Side-chain swaps in a minibinder against 8-oxo-dGTP diphosphatase

A loop phenylalanine, set among strand aliphatics and flanked by lysines and polar loop residues, was the most distinctive feature of the site studied on 8-oxo-dGTP diphosphatase from the Terrabacteria group. Every structure and binding outcome described here was predicted by computation, and none was measured.

The target sequence was: MNNKKHIEVVAAVIKKDDKFFCCQRGQKNECAFKWEFPGGKIEPGETREEALKREIKEELDCNIIIEKFITTINYEYNTFLLTMHVYLCHLKDNEPILLEHKASLWCDKDKLETLDFAEADRLLLKFIK

The starting design, a helical minibinder of 69 residues, was: SLEPLSDEELREMFEELMDIFESGKVSAEEASALLNEFLDRAEATDTPEADDLFFDAAMTFISLFGNNQ

Modelled complex:
Amino acid sequence: MNNKKHIEVVAAVIKKDDKFFCCQRGQKNECAFKWEFPGGKIEPGETREEALKREIKEELDCNIIIEKFITTINYEYNTFLLTMHVYLCHLKDNEPILLEHKASLWCDKDKLETLDFAEADRLLLKFIK
Amino acid sequence: SLEPLSDEELREMFEELMDIFESGKVSAEEASALLNEFLDRAEATDTPEADDLFFDAAMTFISLFGNNQ
């Protein structure tokens, strides 16, 4: 029975005017990091939706409204399994402010296809119109 | 079983790992092998901080290397 470690996260596909918000982790002056949709770890006692709202507030200082569940991506790395629950969202009031990421973009679908996403995040692109 | 690292020892190992990952001098295969060793050590320590370091190391790997090349 397995025994490869398992990481469970939530991610937000934040949509505004046919564009989608994506981020790039890292600190100023660090290596180029791959692109991702914002989100993070589910903490003990949180529902997936609670975790997502918390992570977005912590990372982007904004509030989201979750519109619907999109999909769950399961991706196997050599050393661990990743499960990512993905939600379609929109901004409630405020524009994102990068508190933890080094860069962000609002991208239409064509632009999303050009970015160097982490593989699990790239797999979710087919579920975005 | 293996002698677990203390939280402080694990944190030092984590910092060294992050330096290596961010150096730009290792392949995805090399990074994956180093990550595997770190994750095994963090699992053996099995404390709340070790769990956080486990998560952070894995997420940094994903963000820098992104796949199982």

In the starting model, the binder's second and third helices formed the interface. Binder L35, A58 and I62 surrounded that phenylalanine, target F80, while binder F54, F55 and M59 covered target I7. Each candidate was made from, and compared with, the best design so far, called the reference. All swaps refer to the binder.

The predicted consequence of S32D with L64I was strengthened binding. On helix 2, S32 had only grazed target N78 and T79, whereas the aspartate, a good acceptor, lay against N78 and hydrogen-bonded to it. On helix 3, isoleucine kept leucine's contact with target F33. The binder's tail lost its contacts with target E76, Y77 and E119. The new hydrogen bond may have outweighed these losses, though neither swap was tested alone. Both were carried forward.

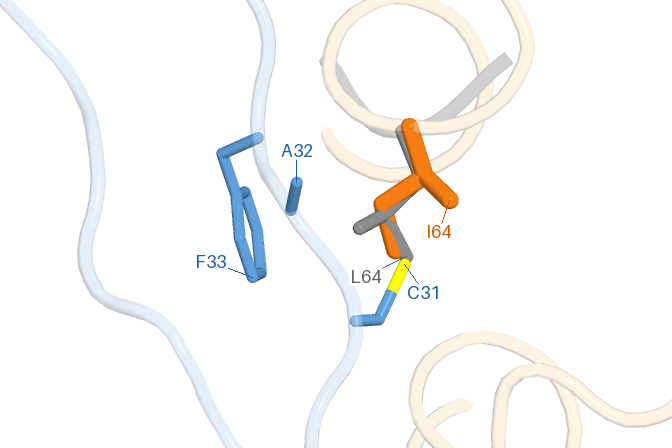
The L64I swap beside target C31, A32 and F33, with the old side chain in gray, the new one in orange and target residues in blue. Each close-up shows one of several predicted models, with close polar atoms joined by dashes; the text goes by what most predictions agree on, which may be fewer bonds.

Combining N36F and I64W gave a loss of predicted affinity. Phenylalanine on helix 2 met target T79 as asparagine had, and tryptophan reached target C31 as well as F33. The added contact did not explain the decline, although the rings may have been too bulky for these loops. The reference stood.

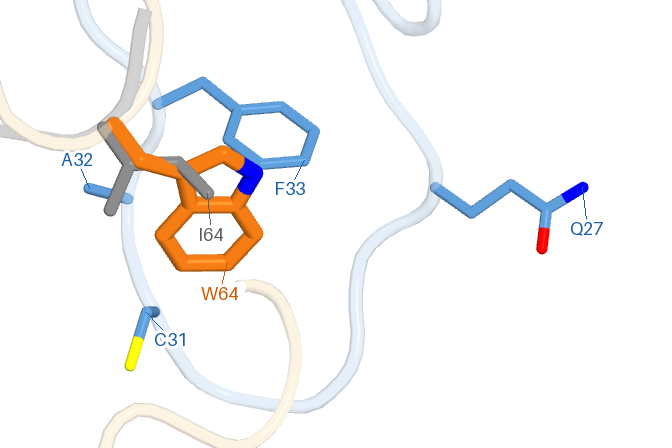
The I64W swap with target Q27, C31, A32 and F33.

The N36Y and N68T candidate was predicted to bind about as strongly as the reference. Tyrosine retained the contact with target T79, and in the tail, threonine exchanged a faint touch on target Y75 for a hydrogen bond to target N78. A ring at position 36 thus seemed tolerable, casting some suspicion on the earlier tryptophan. Neither swap was kept.

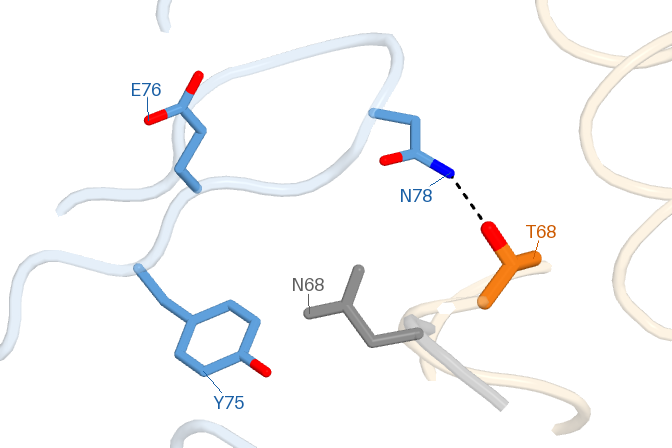
The N68T swap with target Y75, E76 and N78.

The modelled effect of S23T with F54L was preserved binding. Position 23, on helix 1, had no stable contact in either form, while leucine on helix 3 rested against target K5 and I7 just as phenylalanine had. A hydrophobic side chain without a ring apparently sufficed there. The reference was unchanged.

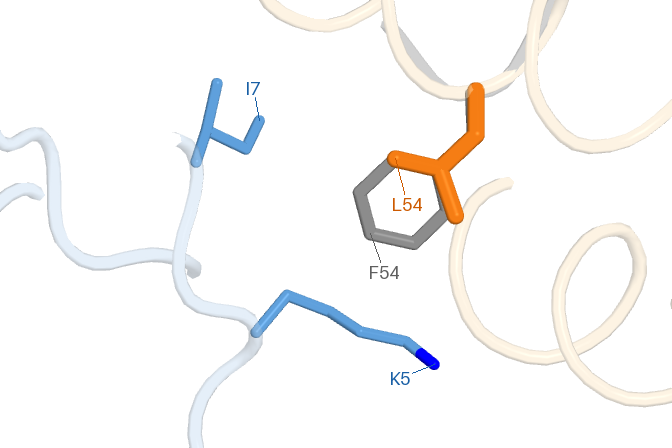
The F54L swap with target K5 and I7.

Pairing E43D with A58P left predicted affinity roughly level. On helix 2, aspartate formed a salt bridge with target K5, against which glutamate had simply leaned. On helix 3, proline added target I7 to alanine's contact with target F80. Proline's usual cost within a helix may have offset these additions, and neither swap was retained.

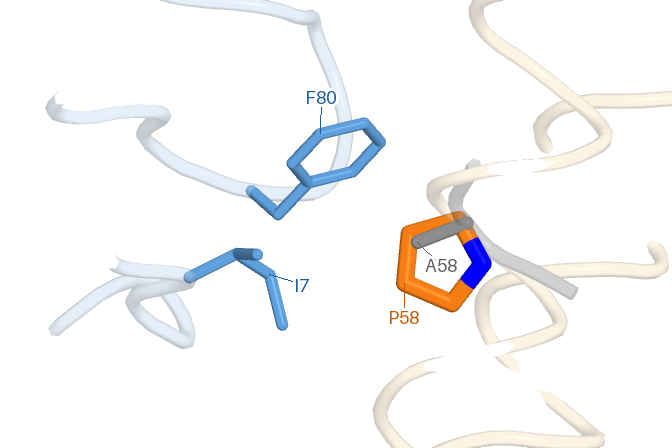
The A58P swap with target I7 and F80.

The N36E and I62V candidate was expected to bind more strongly. Glutamate still lay against target T79, and valine on helix 3 still met target Y77 and F80, but binder M59 now reached F80 too. The smaller valine may have let the helix settle around that ring, although its contribution could not be separated from the glutamate's. This candidate became the reference.

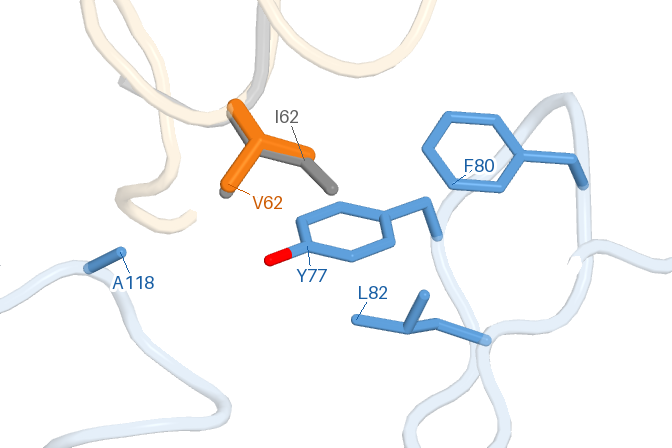
The I62V swap with target Y77, F80, L82 and A118.

The computed consequence of L35F with L39F was greatly weakened binding. These helix 2 leucines had touched target F80 and K5 respectively, and each phenylalanine kept that partner while adding target T79. Around them, target K5 lost binder D40 and E43 and gained D51, while target F80 exchanged binder M59 for F54. Two rings a turn apart plausibly crowded a surface that leucines fitted. Both were discarded.

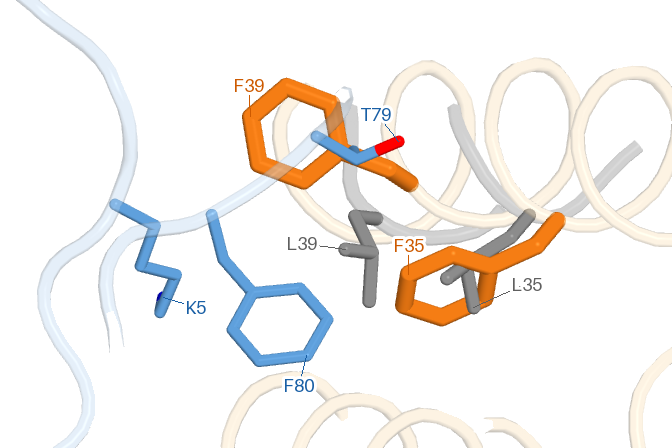
The L39F and L35F swaps with target K5, T79 and F80.

The single swap D51V gave approximate parity in predicted affinity. Aspartate and valine alike only brushed target K41 from helix 3, so removing the charge appeared to cost little in this reference, which was retained.

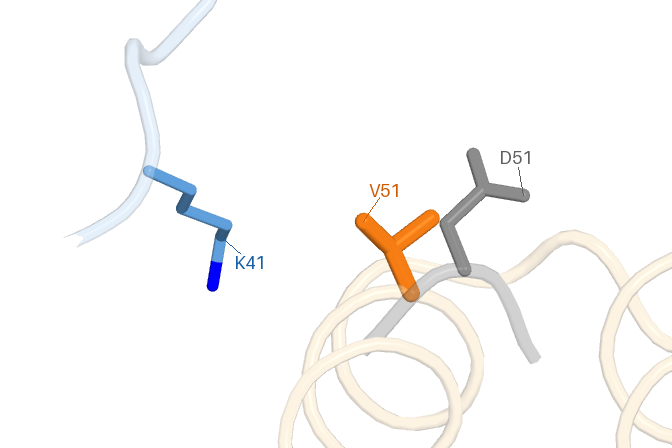
The D51V swap with target K41.

The D40Q and F55L candidate was predicted to bind far less strongly. On helix 2, neutral glutamine gave up the salt bridge to target K5, and neighbouring binder L39 also left that lysine. On helix 3, F55 had spanned target I7, V9, G40 and K41, whereas leucine reached only I7 and K41. The broad ring probably covered these strands better, though either swap could have driven the loss. Neither was kept.

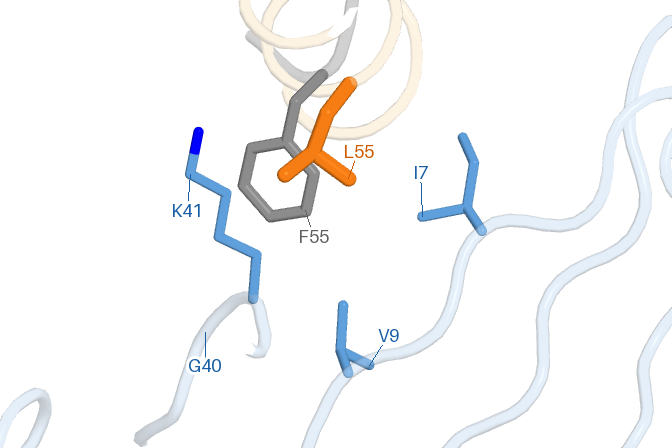
The F55L swap with target I7, V9, G40 and K41.

Together, D40K and A58M sharply weakened modelled binding. Lysine removed the salt bridge to target K5 and put a like charge in its place. Methionine touched target I7 as well as F80, but binder F54 and M59 lost I7, and binder L39 lost K5. A long side chain at position 58 may have wedged its neighbours away from the target. The reference stood.

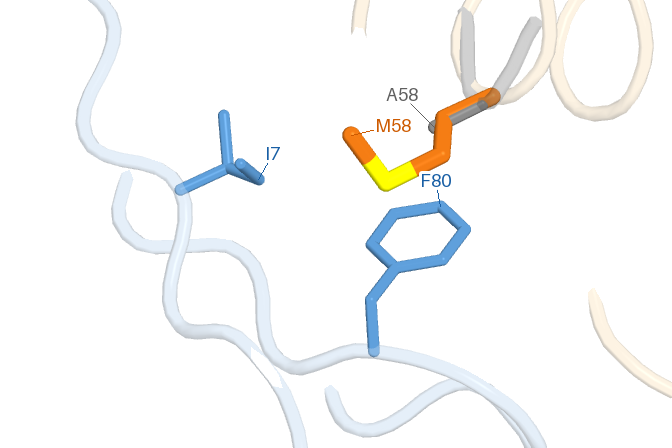
The A58M swap with target I7 and F80.

Combining S63D and Q69N brought a large loss of predicted affinity. On helix 3, S63 had rested on target F33 and shared a backbone hydrogen bond with target K34. Aspartate instead formed a salt bridge with target R25, touched A118 and hydrogen-bonded to the backbone of E119. The binder shifted, parting its M59 from target F80 and its I64 from target F33. Since the terminal residue 69 made only glancing contact either way, the likelier cause was the new charge drawing the helix out of its hydrophobic seat. Both swaps were dropped.

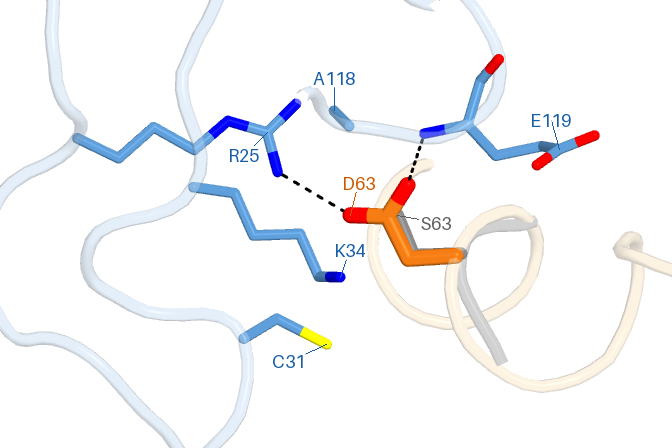
The S63D swap, with the old binder laid onto the new pose, beside target R25, C31, K34, A118 and E119.

The E43D and I64V candidate was expected to bind less strongly. Either acid at binder position 43 made a salt bridge to target K5, and valine still met target F33, so the contacts offered no clear explanation. Because E43D had appeared in a neutral pair earlier, valine's smaller hydrophobic surface was the tentative suspect. The reference was unchanged.

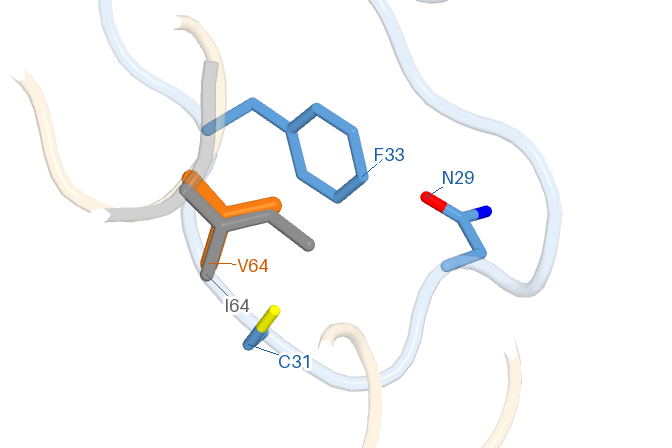
The I64V swap with target N29, C31 and F33.

The predicted result of R41Q with D56E was strengthened binding. Binder position 41, on helix 2, had no lasting contact before or after. On helix 3, D56 had also lacked a partner, but glutamate, longer by one methylene, formed a salt bridge with target R25. Binder M59 and S63 also closed on that arginine, with S63 leaving target F33. The extra reach was the most apparent explanation, although an indirect effect of R41Q remained possible. Both swaps entered the reference.

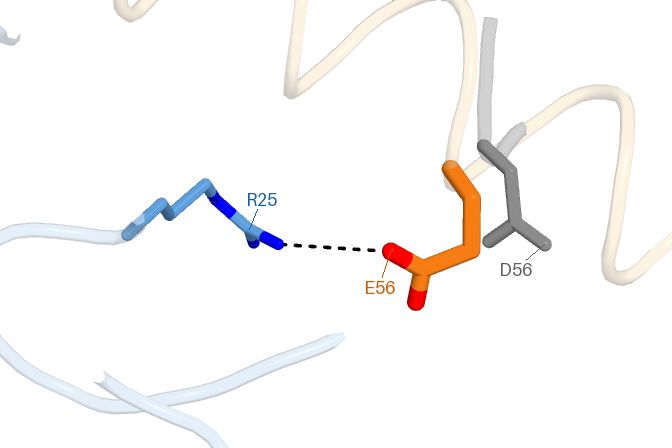
The D56E swap with target R25.

Pairing L35W with A58V produced a steep fall in predicted affinity. Both positions kept target F80, with tryptophan adding contact and a hydrogen bond to target T79, and valine adding target I7. Target K5, however, lost its contact with binder L39 and its salt bridge with binder E43. Extra bulk around F80 again seemed to disturb the neighbouring interface, and neither swap was kept.

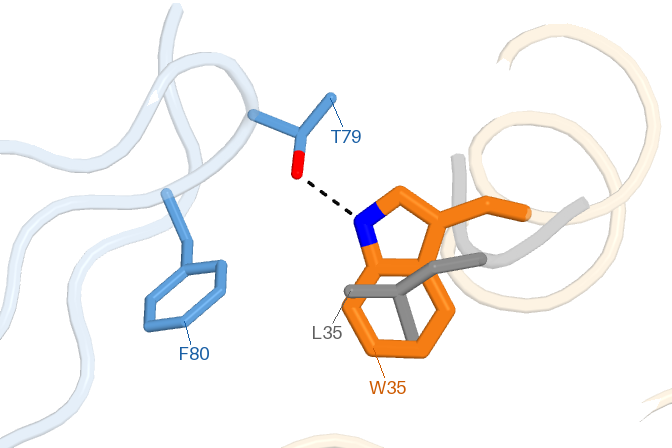
The L35W swap with target T79 and F80.

The E22R and D32Y candidate was modelled as binding much less strongly. On helix 1, E22 had lain against target K28 and F33 and formed a salt bridge with the lysine, whereas arginine paired with target E30. Tyrosine stayed against target N78 but lost the hydrogen bond, and binder L39, D40 and E43 lost interactions with target K5. The new ion pair apparently could not replace two well-placed acids. The reference stood.

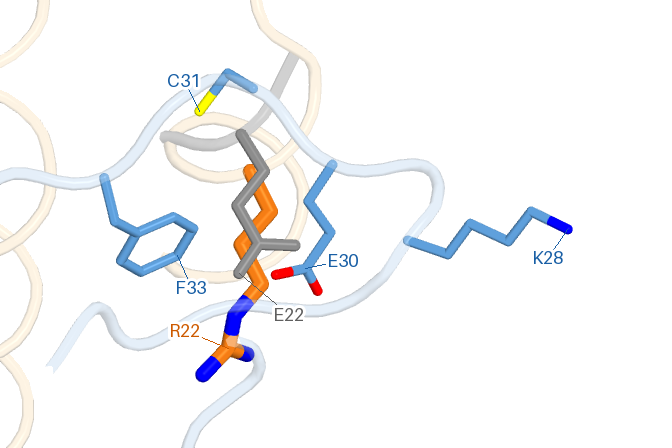
The E22R swap with target K28, E30, C31 and F33.

On its own, E36Q strengthened computed binding. Glutamine only skimmed target T79, where glutamate had rested, but binder D32 gained a hydrogen bond to that threonine, and binder L35 and L39 came against it. The neutral amide may have let helix 2 sit better along this loop. The gain came despite the loss of salt bridges from binder D40 and E43 to target K5, suggesting that those bridges were dispensable. The swap was carried forward.

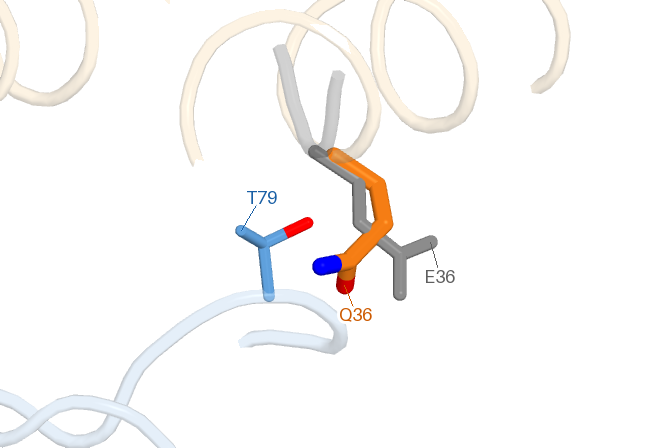
The E36Q swap with target T79.

Combining S23D and E43L led to a large loss of predicted affinity. Aspartate lost serine's slight contact with target E30, perhaps through charge repulsion, while leucine lay against target K5, which glutamate had by then only grazed. Binder D32 lost its hydrogen bond to target T79, and binder L35 left both T79 and F80. This loosening of helix 2 may explain the result, though neither swap was isolated. Both were discarded.

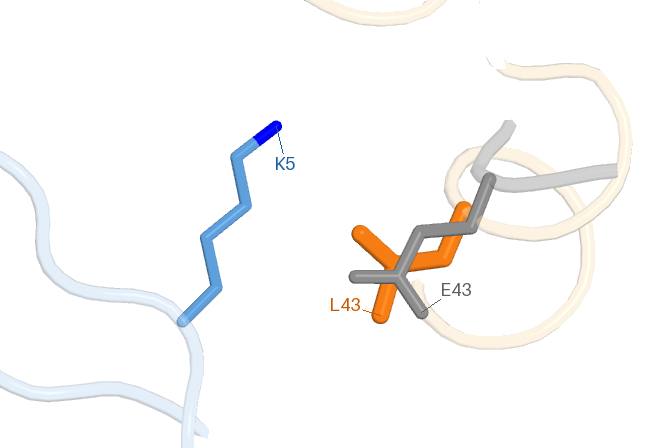
The E43L swap with target K5.

The best design overall was the E36Q candidate, which differed from the start by S32D, N36Q, R41Q, D56E, I62V and L64I. It was predicted to bind far better than the starting design, and its interface was modelled with confidence.

Its sequence was: SLEPLSDEELREMFEELMDIFESGKVSAEEADALLQEFLDQAEATDTPEADDLFFEAAMTFVSIFGNNQ

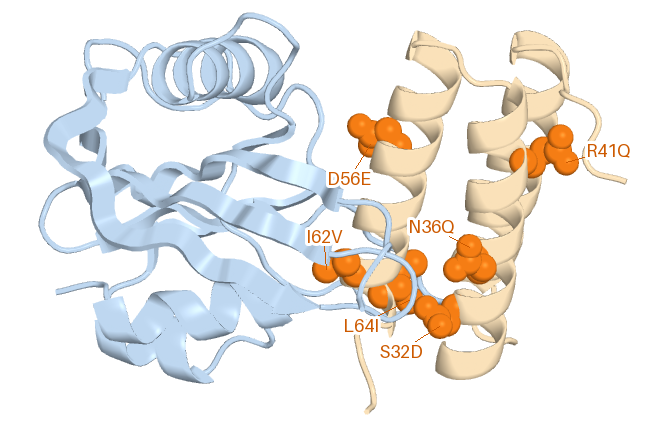
The whole final complex, with the target in pale blue, the binder in pale orange and side chains that differ from the start as orange spheres.

The predictions favored a closely fitted hydrophobic centre. Target F80 was best surrounded by the modest side chains of binder L35, A58, M59 and V62, with L39 alongside on target K5 and T79. The target strands bearing I7 and V9 appeared to suit an aromatic ring at binder position 55, whereas position 54 accepted leucine. Against target F33, designs with isoleucine at position 64 fared best.

Around that centre, the predictions favored polar groups of suitable charge and reach: binder E22 for target K28, D32 for target N78 and T79, and E56 for target R25, with neutral glutamine at position 36 and serine at 63 beside the backbone of target K34. Binder D51 and D52 paired with target lysines in the final model, though D51 had earlier been replaceable. The changes to avoid, inferred from paired swaps, were large rings at positions 35, 39 and 64, methionine or valine at 58, smaller side chains at 55 and 64, an acid at 63, and removal of the acids at 22 and 32. Reaching more target residues with one side chain did not improve predicted binding when it cost its neighbours their hydrophobic fit.